Designing an antibody Fv against a bacterial DUF2442 protein

Our target was a bacterial protein containing a DUF2442 domain. The site combined an N-terminal strand with a helical stretch and the short strand that follows it.

The target sequence: MEFLPSVIRAEYRGGYRLHLTFNDNSQGTVDFARWFNGPIFEPLKDQGYFRRFFLEGGTVSWPNGADIAPETLYEHATSGQPA

The starting Fv: VH: QVQLQQSGAEVMKPGASVKISCKGTGYTSTKFYMEWVKQRPGHGLERIGEIRPSQVALNYNEKFRGKATFTADKSSKTAYMQLSSLTSEDSAVYYCARYDHDYEAMDYWGQGTSVTVSS VL: DVLMTQTPLSLPVSLGDQASISCRSSQSLLTFFNYYALEWYLQKPGQSPKLLIYKGSNRFSGVPDRFSGSGSGTDFTLKISRVEAEDLGVYYCFQSSSFPYTFGGGTKLEIK

Backbone model:
């Protein structure tokens, strides 16, 4: 597989949800709370801190270095889409 | 020296749209968010939302969703805010400000852009 | 929304006086990183706001040491030990702990 998903746009949609756009123009809303386990992700439970997300390395990142693999975000953002 | 230069004052009719620019100079990092703040006469300051100028990461105050739209041009370090369907409630001075993660604060502010919506 | 209540709304002083401005939040501003997400800004007449204090009590670069921030939880204070003419303007507190991030209503420091 030569396709490397990359997040090119992210917008906050309430709670821990972000609406993501990928480099193939596919889109979806992802709830990040599913990944809030382990020390690096604990600060993201604070919604104020969660909202300090930015894009780096083709994915969503936070100032403490937390991120999620772009391929993982792609799978969750596009799951449940009509085939 | 960090500087944020905003576009000039605008006088607009109700129902129109206006686009305000904010250009950053004096720094090379693209990791800063650009914040937008509204100041109506007699009403203090109200944060509208934020965008990272070099990458599209958006964080709107829900009160302004649909009213304000953020865009950015990463090559010129310029952020834009468009205000749509203008009413007299939109008459204000609008500031951009740089959010610095080292301080977790808005460390440098633009000079402000006055928008006047004539009735 | 987190309500930020500043008192007083107007603070008349003589030059050289000590001034004290209160900011109270409707919920704690303590972050997971054990700092308070509370800033103070000064807007001098005809100017844009400028950062004075970040993280509750830290002075921003170039801010004179006559300015001090203190407080914890929901109760924060900005003190000016000896007011100078350049200190006049409107002071705003700001919280970035809980979205939407909000300003206090402002305190105008003015000559008696």
């Amino acid at each position: 597989m030569e396709f490397l998903p990359s997040v090119i746009r992210a917008e906050y949609r309430g709670g821990y949800r972000l609406h993501l756009t990928f480099n193939d123009n596919s889109q979806g809303t992802v709830d990040f709370a599913r990944w809030f386990n382990g020390p690096i992700f604990e600060p993201l439970k604070d919604q104020g801190y969660f909202r300090r997300f930015f894009l780096e390395g083709g994915t969503v990142s936070w100032p403490n270095g937390a991120d999620i693999a772009p391929e993982t975000l792609y799978e969750h953002a596009t799951s449940g889409q009509p085939a | 020296q960090v500087q944020l230069q905003q576009s000039g004052a605008e006088v607009m009719k109700p129902g129109a749209s206006v686009k305000i620019s904010c250009k950053g100079t004096g720094y090379t990092s693209t990791k800063f968010y650009m914040e937008w703040v509204k100041q109506r006469p007699g009403h203090g300051l109200e944060r509208i939302g934020e965008i990272r100028p070099s990458q599209v990461a958006l964080n709107y105050n829900e009160k302004f969703r649909g009213k304000a739209t953020f865009t950015a041009d990463k090559s010129s370090k310029t952020a834009y805010m468009q205000l749509s369907s203008l009413t007299s409630e939109d008459s204000a001075v609008y500031y951009c400000a740089r959010y610095d993660h080292d301080y977790e604060a808005m460390d440098y502010w633009g000079q402000g852009t006055s928008v006047t919506v004539s009735s | 929304d987190v309500l930020m209540t500043q008192t007083p709304l107007s603070l008349p002083v003589s030059l050289g006086d000590q001034a004290s401005i209160s900011c109270r939040s409707s919920q704690s501003l303590l972050t997971f990183f054990n700092y308070y997400a509370l800033e103070w800004y000064l807007q001098k007449p005809g100017q844009s706001p400028k950062l004075l204090i970040y993280k509750g009590s830290n002075r921003f670069s170039g801010v004179p040491d006559r300015f001090s921030g203190s407080g914890s939880g929901t109760d924060f204070t900005l003190k000016i030990s000896r007011v100078e003419a350049e200190d006049l303007g409107v002071y705003y507190c700001f919280q970035s702990s809980s979205f939407p991030y909000t300003f206090g209503g402002g305190t105008k420091l003015e000559i008696k």

All structures and binding outcomes here are computer predictions, based on a model's assessment of the interface, and none was measured.

Binder residues carry HC or LC, for heavy or light chain, and are numbered sequentially along each chain; all other residues are the target's. Each step was built on, and compared with, the best design so far, which we'll call the parent.

Step 1. We began with HC Q55L/LC F99W. HC Q55, in CDR-H2, lay against target L55 and hydrogen-bonded to its backbone, while LC F99, in CDR-L3, rested on R51. Modeling suggested that the binder retained its affinity, and the parent stayed. Both new side chains kept the packing, but leucine could not make glutamine's hydrogen bond. That bond may have been dispensable, or its loss offset elsewhere.

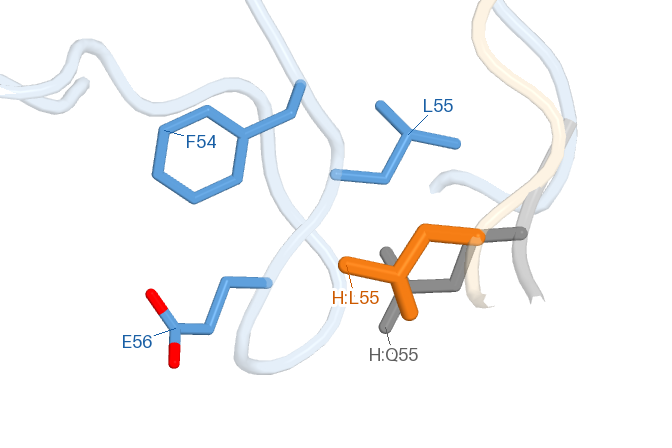
HC Q55L near target F54, L55 and E56, with the old side chain gray, the new one orange and target residues blue. Throughout, dashed lines are the polar contacts of just the one model drawn; some don't hold up in repeat predictions, and the text doesn't count them.

Step 2. Next came HC A57V, in CDR-H2, where the alanine touched F53. This variant was predicted to be a stronger binder, and it became the parent. Valine kept F53 and also reached target L55, although LC F99 left R51. The extra methyl groups probably covered this hydrophobic patch more fully.

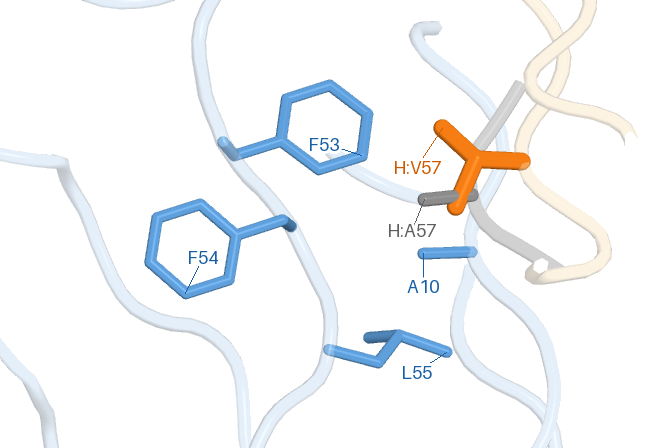
HC A57V with target A10, F53, F54 and L55.

Step 3. HC V56P/L58F changed the part of CDR-H2 that paired with the target's N-terminal strand. HC V56 touched R9, HC L58 touched E11, and their backbones hydrogen-bonded to A10, with HC L58 also bonding to Y12. The computed verdict was beneficial, and both mutations were carried forward. The backbone pairing survived and phenylalanine spanned R9 and E11, though HC Y33 lost its bond to the backbone of target R52. Proline may have stiffened the loop while the aromatic ring covered those long side chains, but we cannot divide the credit.

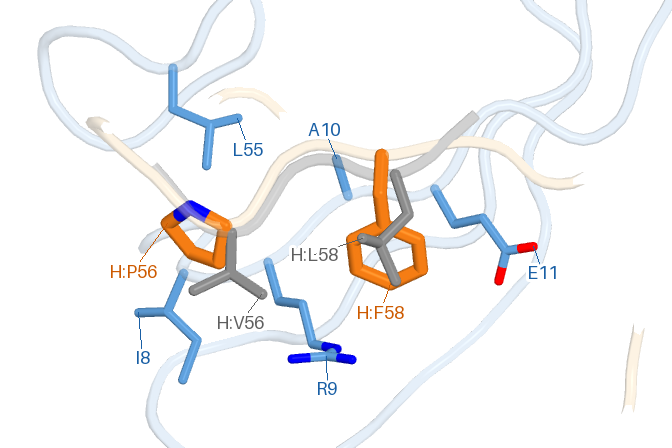
HC V56P/L58F alongside target I8, R9, A10, E11 and L55.

Step 4. Here we had HC P56T/HC F58L/HC Y99I/LC F33T. The first two positions lay along R9 to Y12, HC Y99 in CDR-H3 by now rested on R51, and LC F33 in CDR-L1 touched P43 and Y49. The combination was predicted to weaken binding greatly and was discarded. HC T56 kept proline's contacts, but HC L58 lost R9 and the Y12 backbone bond, HC I99 had no stable partner, and LC T33 lost Y49. Removing three aromatic rings probably cost more than a few new contacts elsewhere could repay.

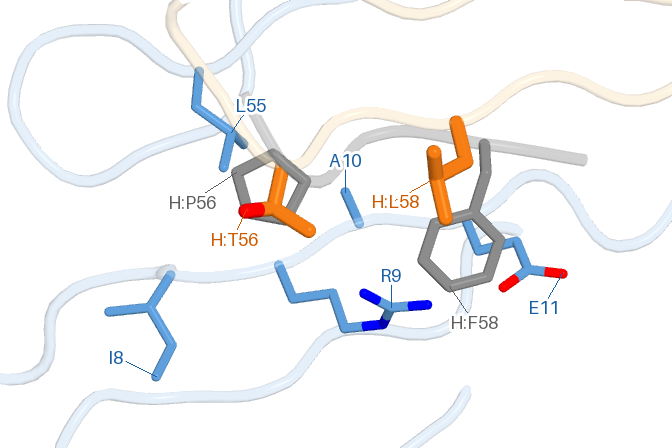
HC P56T/F58L beside target I8, R9, A10, E11 and L55.

Step 5. In LC T31S/F99Q, the CDR-L1 threonine only grazed D46, while the phenylalanine now sat against Y12 and G14. Modeling suggested that the binder lost affinity, so we kept the parent. Serine still grazed D46; glutamine kept Y12, lost G14 and made a backbone hydrogen bond with Q47. A flexible polar side chain may have covered this surface less well than a ring.

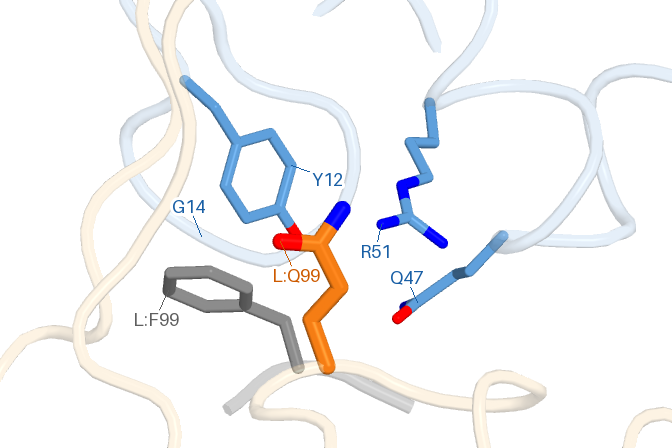
LC F99Q among target Y12, G14, Q47 and R51.

Step 6. HC F58I/N59G took us back to CDR-H2, where HC F58 covered R9 and E11 and HC N59 leaned on Y12. This variant was expected to be a weaker binder and was set aside. Isoleucine held the backbone bonds but lost both packing contacts, and glycine only brushed Y12 and R51. Backbone pairing apparently needed support from the side chains.

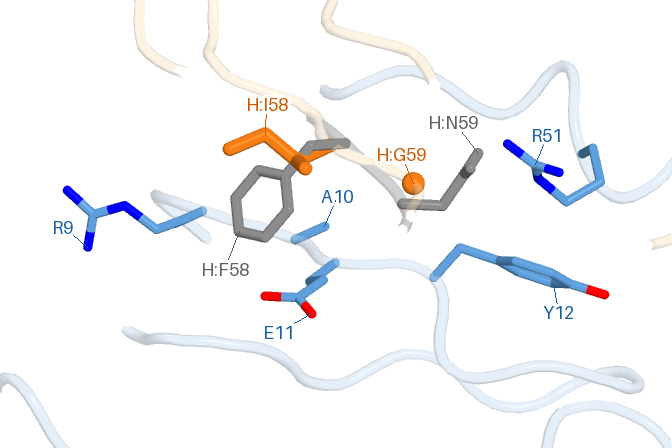
HC F58I/N59G with target R9, A10, E11, Y12 and R51.

Step 7. HC E50P/R52L also lay in CDR-H2. HC E50 formed a salt bridge with R51, and HC R52 bonded to the F53 backbone and lay against F54. The computed verdict was severely detrimental, and the parent stood. The model could not place this variant reliably, so we had no new contacts to read. Neither replacement could offer the original polar interactions, and proline may also have distorted the binder's strand.

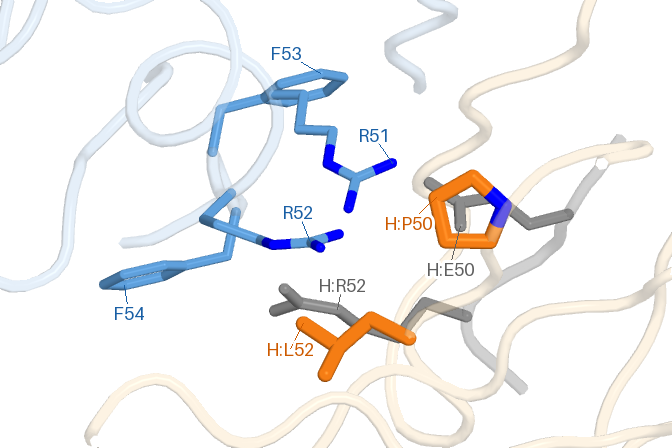
HC E50P/R52L and target R51, R52, F53 and F54.

Step 8. Then came HC N59Y/LC S97L. The asparagine touched Y12, and the CDR-L3 serine sat at the fringe of Q47 and G48. The pair was predicted to weaken binding sharply and was dropped. Tyrosine still touched Y12 and leucine stayed at the fringe, so the contacts did not explain the loss.

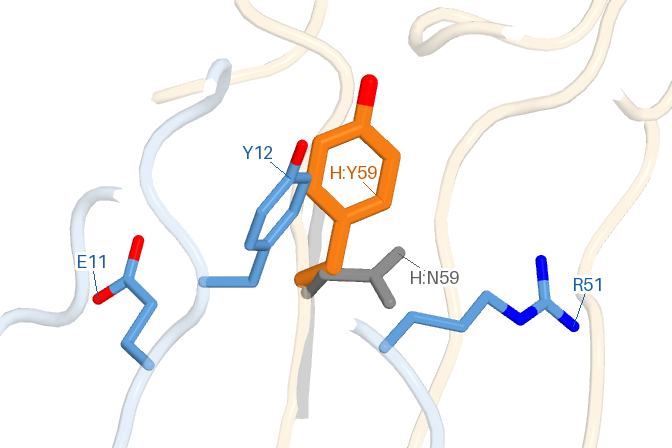
HC N59Y near target E11, Y12 and R51.

Step 9. LC F32L/A37Y altered CDR-L1. LC F32 touched E42, P43 and D46, with a backbone hydrogen bond to D46, while LC A37 had no lasting contact. Modeling suggested that the binder gained affinity, giving us a new parent. Leucine kept the D46 interactions and traded E42 and P43 for K45. Tyrosine reached D46 and G48 and hydrogen-bonded to D46. Bridging a gap that alanine left open plausibly helped, though neither mutation was tested alone.

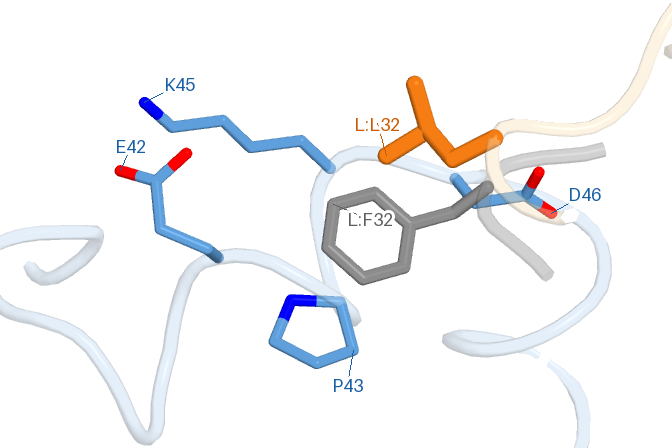
LC F32L with target E42, P43, K45 and D46.

Step 10. We then had HC E35Q/HC P56M/HC N59L/LC Y101E. HC E35, in CDR-H1, formed a salt bridge with R51, and LC Y101, in CDR-L3, lay against that same arginine. HC P56 touched R9 and target L55, and HC N59 touched Y12. This variant was predicted to be a weaker binder and was not kept. Methionine lost target L55, while leucine touched Y12 and R51. LC E101 gained a salt bridge to R51, but HC Q35, HC E50 and HC Y33 all lost their bonds to it. The new charge pair, even with another between HC E104 and target R52, seemed a poor exchange for that network.

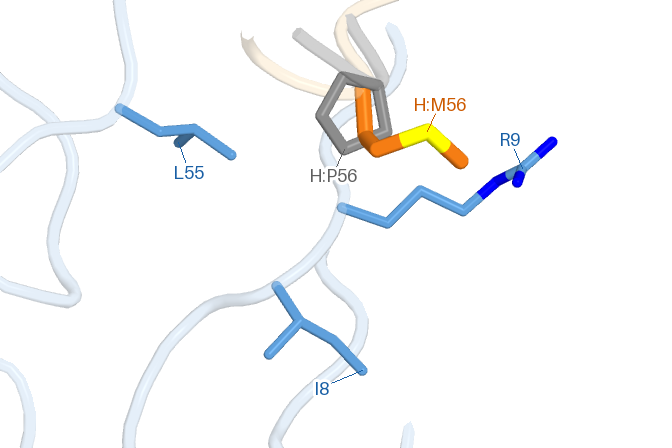
HC P56M near target I8, R9 and L55.

Step 11. HC S29F/Y103L changed residues in CDR-H1 and CDR-H3 that had no stable hold on the target. The computed verdict was detrimental, leaving the parent in place. Neither replacement engaged the target; HC Q55 gained F54 and HC P56 lost target L55. These small shifts offered no clear explanation, though loop shape may have changed.

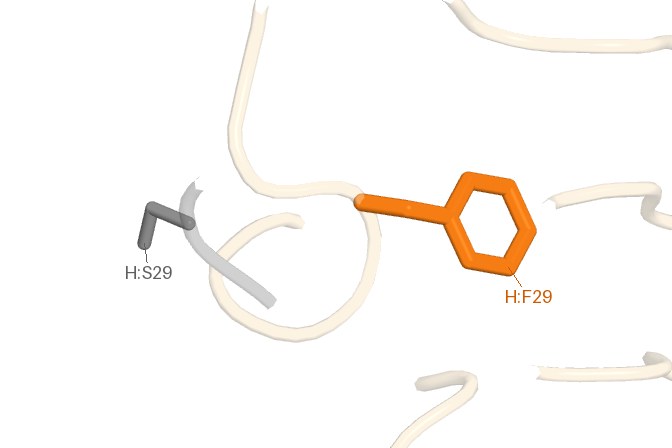
HC S29F, with the old binder laid onto the new pose and no target residue close enough to draw.

Step 12. Next was HC P53T/LC Y35F/LC S97L/LC S98Y. HC P53 in CDR-H2 and LC Y35 in CDR-L1 made no regular contact, and the two CDR-L3 serines just brushed Q47. The set was predicted to strengthen binding and became the parent. HC T53 and LC F35 stayed off the target, but LC L97 and LC Y98 both settled against Q47. HC R52 gained a bond to the backbone of target R52, and LC Y37 one to that of Y49. Fuller coverage of Q47 may have helped. Since LC S97L was tolerated here, HC N59Y became the likelier cause of the loss in step 8, although the context differed.

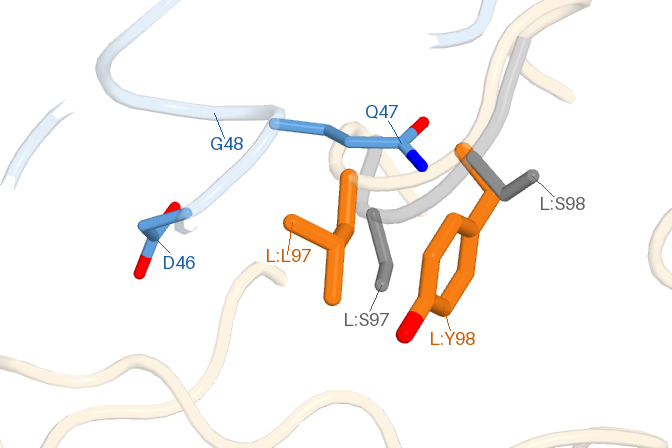
LC S97L/S98Y beside target D46, Q47 and G48.

Step 13. LC T31S came alone this time, with the threonine still at the edge of D46. Modeling suggested that the binder retained its affinity, and the parent stayed. Serine made the same glancing contact, so the methyl group seemed unimportant. That pointed to LC F99Q as the likelier problem in step 5.

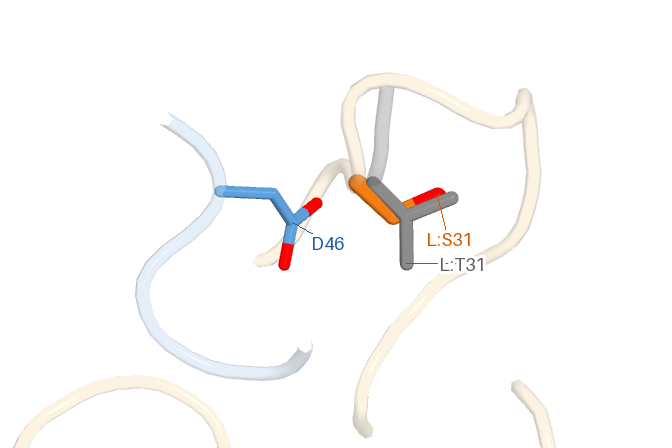
LC T31S next to target D46.

Step 14. In HC H101Y/LC N58D, the CDR-H3 histidine rested on target R52, and the CDR-L2 asparagine had no stable partner. This variant was predicted to be about as effective a binder and was not adopted. Tyrosine also rested on target R52, suggesting that either ring would serve, and aspartate stayed clear. A new salt bridge from HC E104 to that arginine brought no evident net benefit.

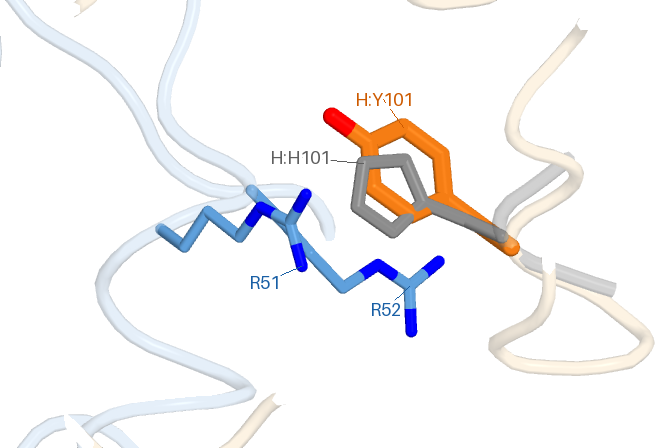
HC H101Y with target R51 and R52.

Step 15. HC S29F/LC T31S paired a serine that was off the target with the threonine grazing D46. The computed verdict was inconsequential, so the parent remained. Neither position gained a contact, while HC R52 lost its F53 backbone bond and HC F58 lost E11. With HC S29F apparently tolerated, suspicion for step 11 fell on HC Y103L, albeit in a different parent.

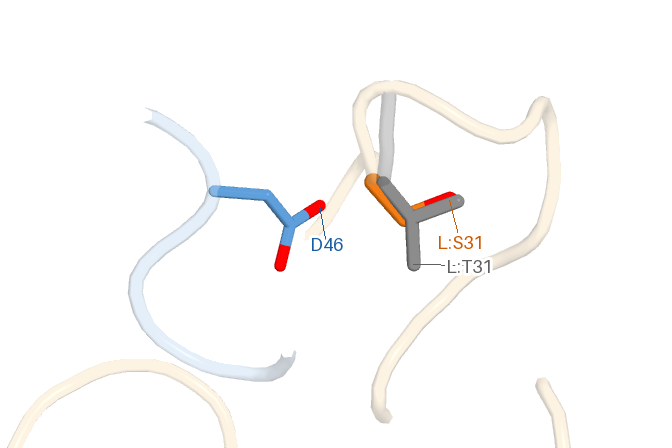
LC T31S and target D46.

The best design was therefore the one from step 12, predicted to bind far better than the starting Fv. It carried HC P53T/V56P/A57V/L58F and LC F32L/Y35F/A37Y/S97L/S98Y.

Its sequence: VH: QVQLQQSGAEVMKPGASVKISCKGTGYTSTKFYMEWVKQRPGHGLERIGEIRTSQPVFNYNEKFRGKATFTADKSSKTAYMQLSSLTSEDSAVYYCARYDHDYEAMDYWGQGTSVTVSS VL: DVLMTQTPLSLPVSLGDQASISCRSSQSLLTLFNFYYLEWYLQKPGQSPKLLIYKGSNRFSGVPDRFSGSGSGTDFTLKISRVEAEDLGVYYCFQSLYFPYTFGGGTKLEIK

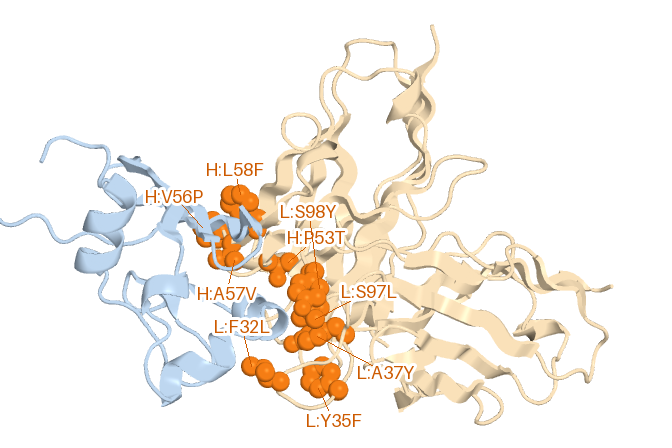
The whole final complex, with the target pale blue, the binder pale orange and side chains that differ from the start as orange spheres.

So what did this target want? The predictions favored a CDR-H2 backbone paired with A10 and Y12, with proline at HC 56 and an aromatic ring at HC 58 over R9 and E11. The clearest single lesson was valine in place of alanine at HC 57, against target F53 and L55. They also favored surrounding R51 with the acids HC E35 and HC E50 and the tyrosines HC Y33, HC Y99 and LC Y101, while HC R52 bonded to the neighboring backbone.

Along the helical stretch, the preferred designs had leucine at LC 32, phenylalanine at LC 33, a hydrogen-bonding tyrosine at LC 37, and bulky side chains at LC 97 and LC 98 against Q47. An aromatic ring suited LC 99, beside Y12 and G14.

The predictions argued against dismantling the R51 network, trading interface rings for smaller or polar side chains without making up the contact, and replacing HC N59 or HC Y103. Those warnings all came from combined mutations, so they remain tentative for any one position.